The target is a GNAT family N-acetyltransferase from Actinomycetes. Its binding site combines a helical surface and adjoining turn with an acidic loop, flanked by strands that carry proline and tryptophan.

Target sequence: MTVSLAPMPASALAAWVRVQRAAYISDRMRAGDDEAAATRTADASYETYFPDGSPAAGHDVLSVLDGGRPVGSLWLGPHPSDLDGVWWVWDVQIDAAERGRGLGRAAMLLAESHVRSRGGSALALNVFGFNTPARALYASLGYEPTALQLRKPL

The starting design is a helical minibinder of 93 residues: SRRRLRKALERMQLMMVIMFQIFQLPEDGGEVDAAADEAEQVADEIEAESPDLVEDVKIFRDFIKAAKKGDAKKAWKAYRKLRKRVRELKKQL

None of the binders described here has been made or assayed; their structures and binding outcomes are computed.

At the start, binder helix 1 lies along the target loop from Pro80 to Asp84 and reaches target Trp88 and Trp90. The binder loop that follows meets target Arg28, Asp33 and Arg40, while helix 4 runs along the target helix from Arg40 to Tyr49 and on to Asp82. Each round edits the best design so far, called the reference, and is judged against it. All edits are to the binder.

Round 1 makes Trp76Tyr in helix 4, and with it in place the binder is predicted to bind better. Tryptophan rests against target Ala44, Ser45, Thr48 and Tyr49. Tyrosine keeps all but Tyr49, and the backbone of binder Gly70 gains a hydrogen bond to target Arg40. The smaller ring may let the binder settle more comfortably on this helix. The variant becomes the reference.

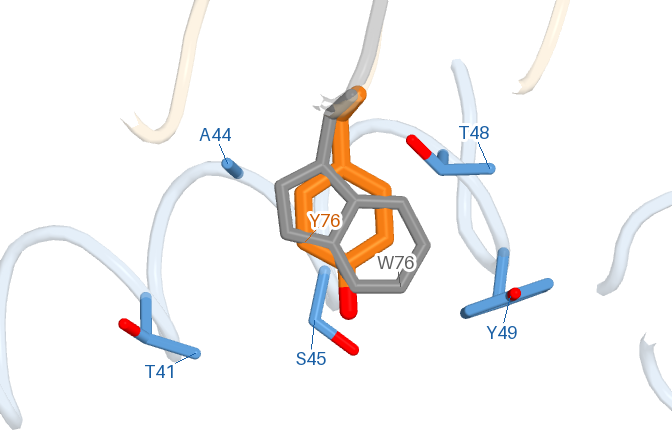
Trp76Tyr beside target Ala44, Ser45, Thr48 and Tyr49, with the old side chain gray, the new one orange and target residues blue. These views use one predicted model apiece and draw its polar contacts as dashes; only those that persist from model to model count as bonds in the text.

Swapped into the reference in round 2, Tyr76Ile greatly impairs predicted binding. Tyrosine covers target Ala44, Ser45 and Thr48, whereas the isoleucine variant cannot be placed reliably on the target. A short, β-branched side chain probably fails to span this patch.

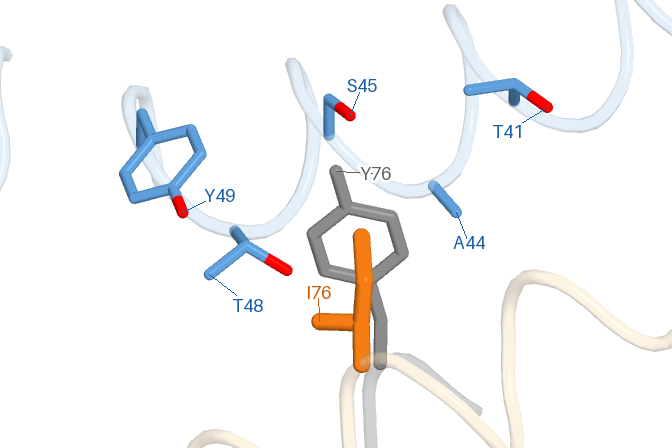
Tyr76Ile beside target Ala44, Ser45 and Thr48.

The Lys73Ile variant of round 3, modelled in complex with the target, appears to be a weaker binder. Either residue in this helix 4 position only grazes target Ala44. Binder Glu31 gains a salt bridge to target Arg151, but binder Tyr76 loses its packing against Thr48, suggesting that the edit disturbs how the helix sits.

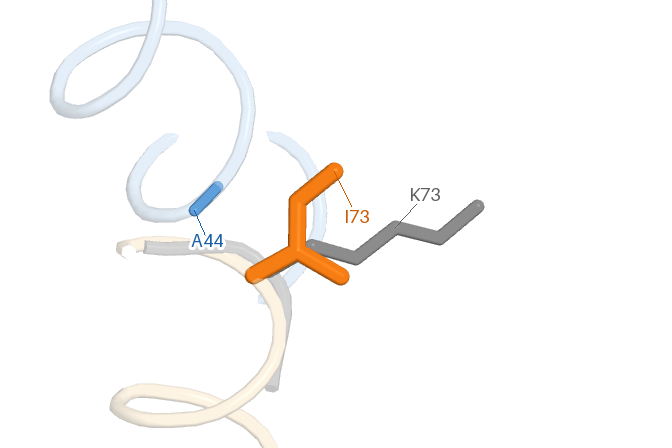
Lys73Ile near target Ala44.

In round 4, Pro26Gly is predicted to be harmful to binding. Proline, in the loop after helix 1, leans on target Gly32. Glycine merely brushes target Arg28 and Asp33, and the bond from binder Gly70 to Arg40 disappears. Proline likely supplies both a packing surface and rigidity.

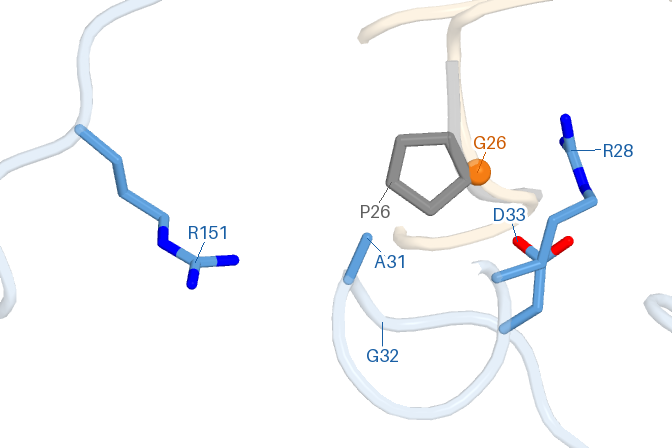
Pro26Gly near target Arg28, Ala31, Gly32 and Asp33.

With Tyr76Phe in place in round 5, the binder is expected to bind less well. Both rings lie against target Ala44, Ser45 and Thr48, so the contacts do not explain the difference. The hydroxyl may suit this partly polar surface, although no hydrogen bond is evident.

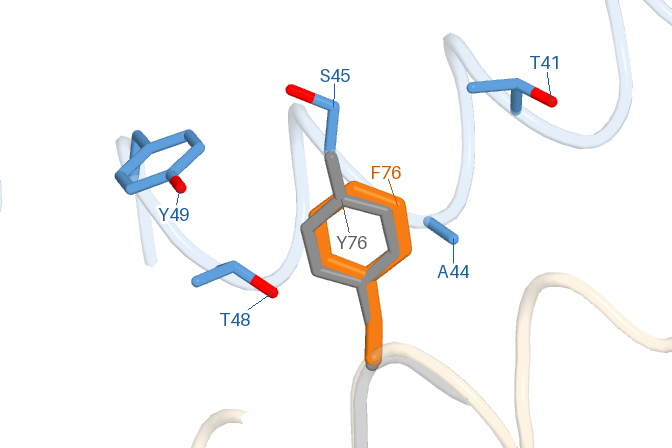
Tyr76Phe beside target Ala44, Ser45 and Thr48.

Introduced in round 6, Tyr76Leu impairs modelled binding. Leucine retains target Ala44 and Ser45 but misses Thr48. Elsewhere, binder Ala72 parts from target Arg40 and binder Phe23 picks up Thr41. Leucine seems to cover the patch less fully than tyrosine, which stays in the reference.

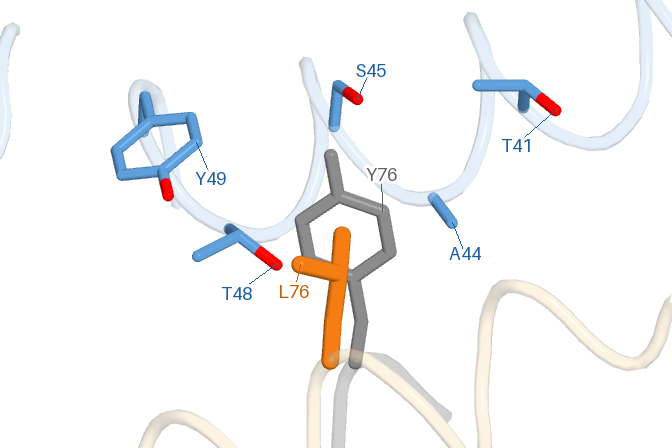
Tyr76Leu beside target Thr41, Ala44, Ser45 and Thr48.

The Phe20Ile variant of round 7 is modelled as a far weaker binder. From helix 1, phenylalanine nestles against target Pro80, Trp88 and Trp90, while isoleucine reaches only Pro80. Hydrophobicity alone appears insufficient without the length and flat face needed to engage the tryptophans.

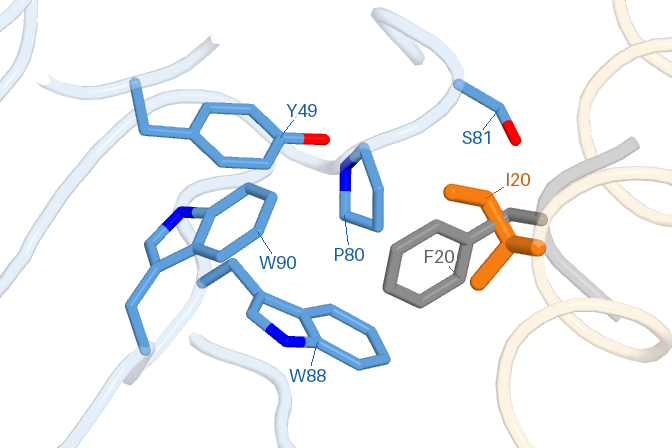
Phe20Ile beside target Pro80, Trp88 and Trp90.

In round 8, Gln13Arg is predicted to be very harmful. This helix 1 glutamine hydrogen-bonds to the backbone of target Asp82 and touches Leu83; with arginine, no dependable complex emerges. Although the loop is acidic, the fit of a neutral amide apparently matters more than a complementary charge.

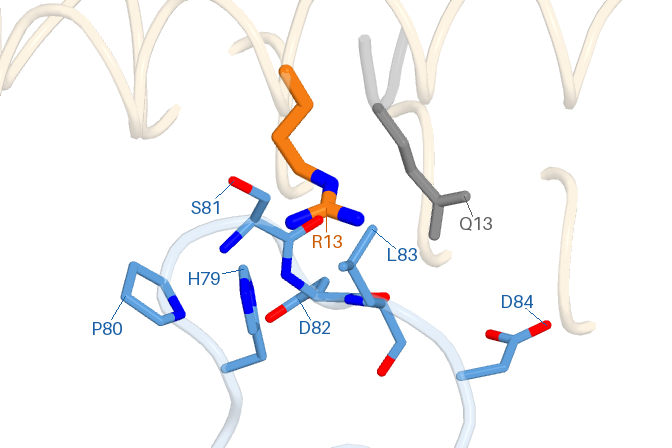
Gln13Arg, superposed on the reference pose, beside target Asp82, Leu83 and Asp84.

With Phe23Leu in place in round 9, the binder is predicted to bind better. Both residues, near the end of helix 1, hydrogen-bond to target Arg28 through the binder backbone, so the contacts leave the gain unexplained. A smaller side chain may simply be easier to accommodate. The reference now carries Phe23Leu+Trp76Tyr.

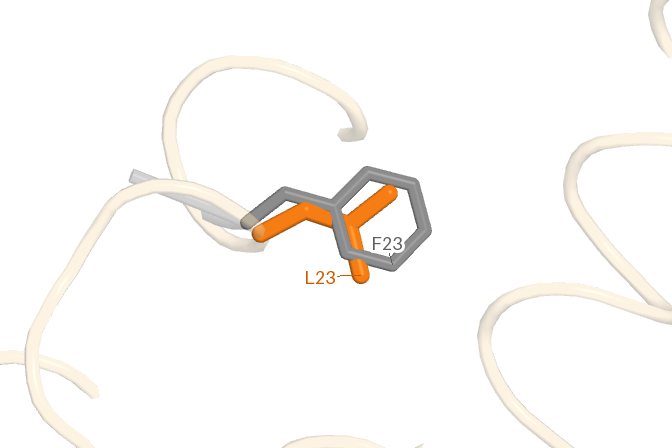
Phe23Leu, with no target residue close enough to be drawn.

Swapped into this reference in round 10, Gly70Ala severely impairs computed binding. The loop glycine offers its backbone to target Arg40, and the alanine variant finds no convincing bound position. The turn may need a backbone conformation that only glycine readily adopts.

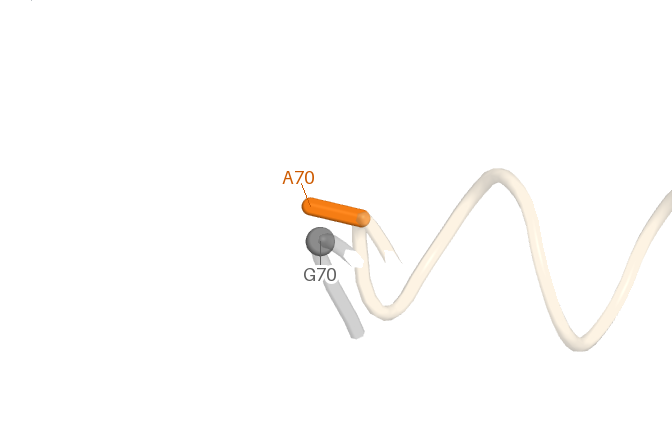
Gly70Ala, superposed on the reference pose, with no target residue near enough to show.

The Gln13Ile variant of round 11 is modelled as a much weaker binder, and its placement on the target is uncertain. Isoleucine has no side-chain donor to replace glutamine's hydrogen bond to the backbone of target Asp82, which plausibly accounts for the loss.

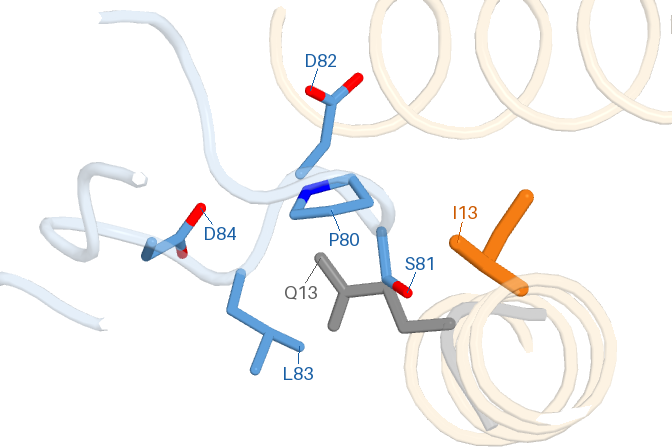
Gln13Ile, superposed on the reference pose, beside target Ser81, Asp82 and Leu83.

In round 12, Gln21Thr is essentially inconsequential for predicted binding. Neither residue at this helix 1 position keeps a lasting contact with the target, which probably explains the tolerance. The reference retains glutamine.

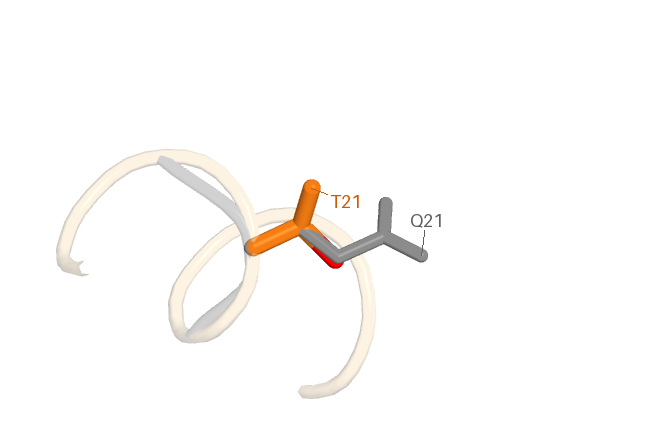
Gln21Thr, with no target residue close enough to be drawn.

With Phe20Tyr in place in round 13, the binder is expected to bind about as well as before. Tyrosine preserves the packing against target Pro80 and Trp90, though not Trp88. Taken with the isoleucine result, this suggests that the aromatic ring is what matters. Phenylalanine is kept.

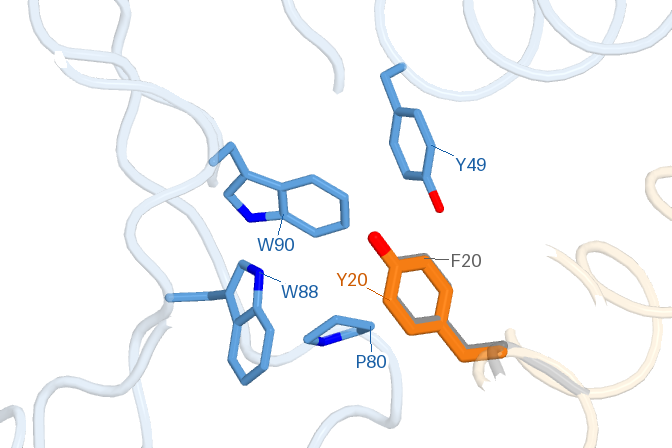
Phe20Tyr beside target Tyr49, Pro80, Trp88 and Trp90.

Introduced into helix 1 in round 14, Val17Trp greatly boosts predicted binding. Valine's contact is a backbone hydrogen bond to target Ser81, whereas tryptophan spreads over His79, Pro80 and Trp88. Binder Gln13 gains packing against target Ser81, and binder Lys90 gains a salt bridge to Asp82 and packing against Asp84. Binder Tyr79 loses its hydrogen bond to target Tyr49, a cost that the broad indole, set among other rings, seems to outweigh. The edit joins the reference.

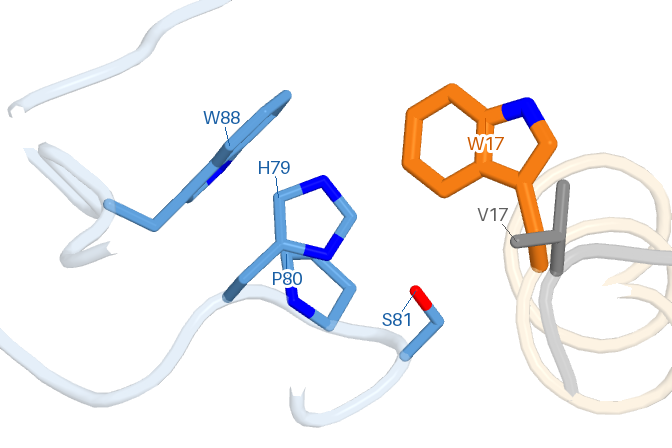
Val17Trp beside target His79, Pro80, Ser81 and Trp88.

The Asp28Lys variant of round 15, modelled with the target, seems little different as a binder. The loop aspartate only skims target Asp33, while lysine forms a salt bridge with Asp34. Such a pair, if exposed to water, may yield little net energy. The edit is not carried forward.

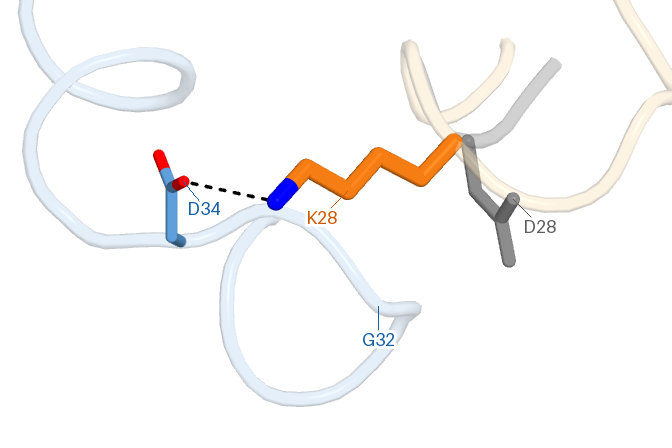
Asp28Lys near target Gly32 and Asp34.

In round 16, Trp17Tyr is predicted to be detrimental. Tyrosine holds on to target His79 but gives up Pro80 and Trp88, and binder Lys90 no longer rests against Asp84. A single ring appears too small to bridge the surface that the indole covers.

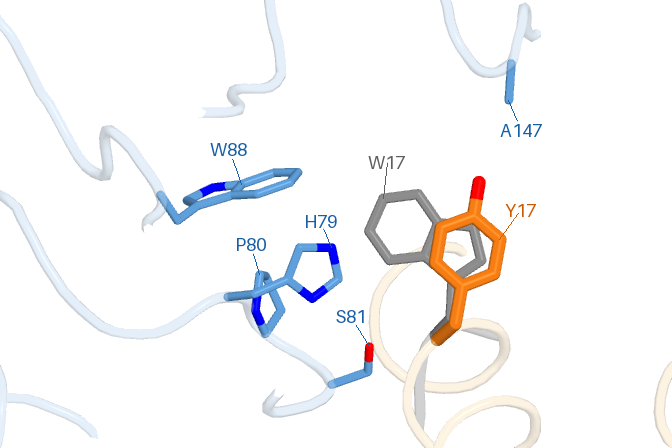
Trp17Tyr beside target His79, Pro80 and Trp88.

With Leu23Tyr in place in round 17, the binder is predicted to bind far worse. Leucine's backbone bonds to target Arg28, but the tyrosine variant has no well-defined bound arrangement. Crowding would fit the order of leucine, then phenylalanine, then tyrosine, and burying a hydroxyl could add to the penalty.

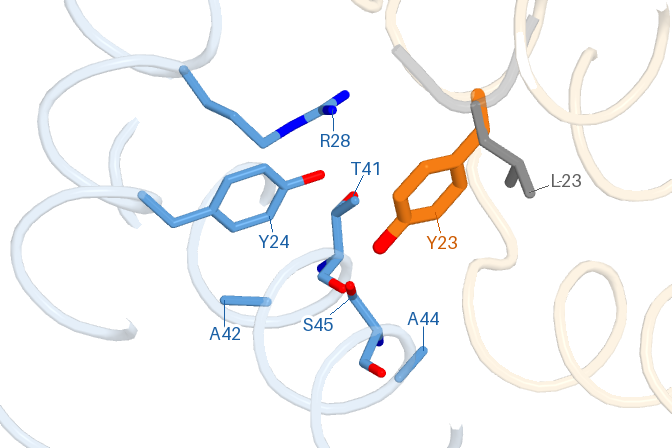
Leu23Tyr, superposed on the reference pose, near target Tyr24, Arg28, Thr41 and Ser45.

Swapped in again in round 18, now alongside Trp17, Gln13Ile sharply impairs predicted binding. Glutamine here touches target Ser81 and Leu83 and bonds to the Asp82 backbone, while isoleucine again leaves the complex unresolved. The added packing nearby apparently cannot compensate.

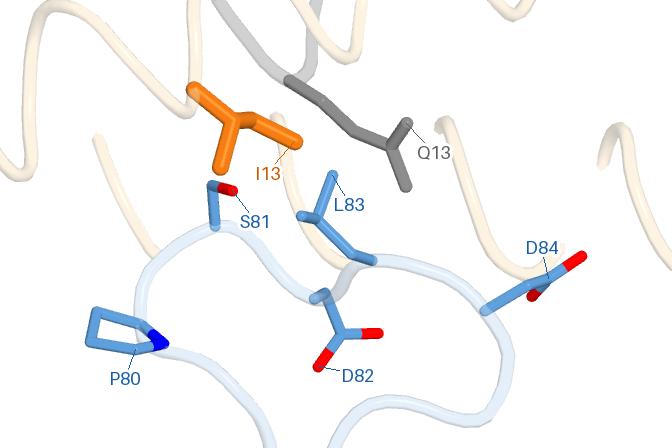
Gln13Ile, superposed on the pose of the Trp17 reference, beside target Ser81, Asp82 and Leu83.

The best design of the series is Val17Trp+Phe23Leu+Trp76Tyr. It is predicted to bind far better than the start, and its interface is modelled with confidence.

Final sequence: SRRRLRKALERMQLMMWIMFQILQLPEDGGEVDAAADEAEQVADEIEAESPDLVEDVKIFRDFIKAAKKGDAKKAYKAYRKLRKRVRELKKQL

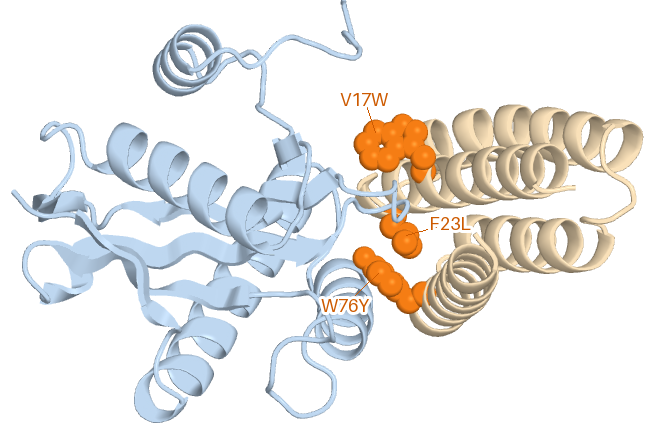
The whole final complex, with the target pale blue, the binder pale orange and side chains that differ from the start as orange spheres.

Against this target, the predictions favor a binder whose helix 1 grips the His79 to Leu83 loop and the neighbouring tryptophans. This calls for tryptophan at binder position 17, phenylalanine or tyrosine at 20, and glutamine at 13 to bond with the loop backbone. On helix 4, tyrosine at 76 best suits the target patch of Ala44, Ser45 and Thr48. Leucine at 23, proline at 26 and glycine at 70 are also preferred, probably for fit and backbone shape. Binder Glu27 pairs with target Arg40, and binder Arg87 and Lys90 with Asp82, though no round tests these positions.

The predictions disfavor aliphatic residues in place of the rings at 20 and 76, smaller side chains at 17, aromatic bulk at 23, arginine or isoleucine at 13, and isoleucine at 73. Glycine at 26 and alanine at 70 are likewise best avoided, while threonine at 21 or an extra salt bridge from 28 brings no clear predicted benefit.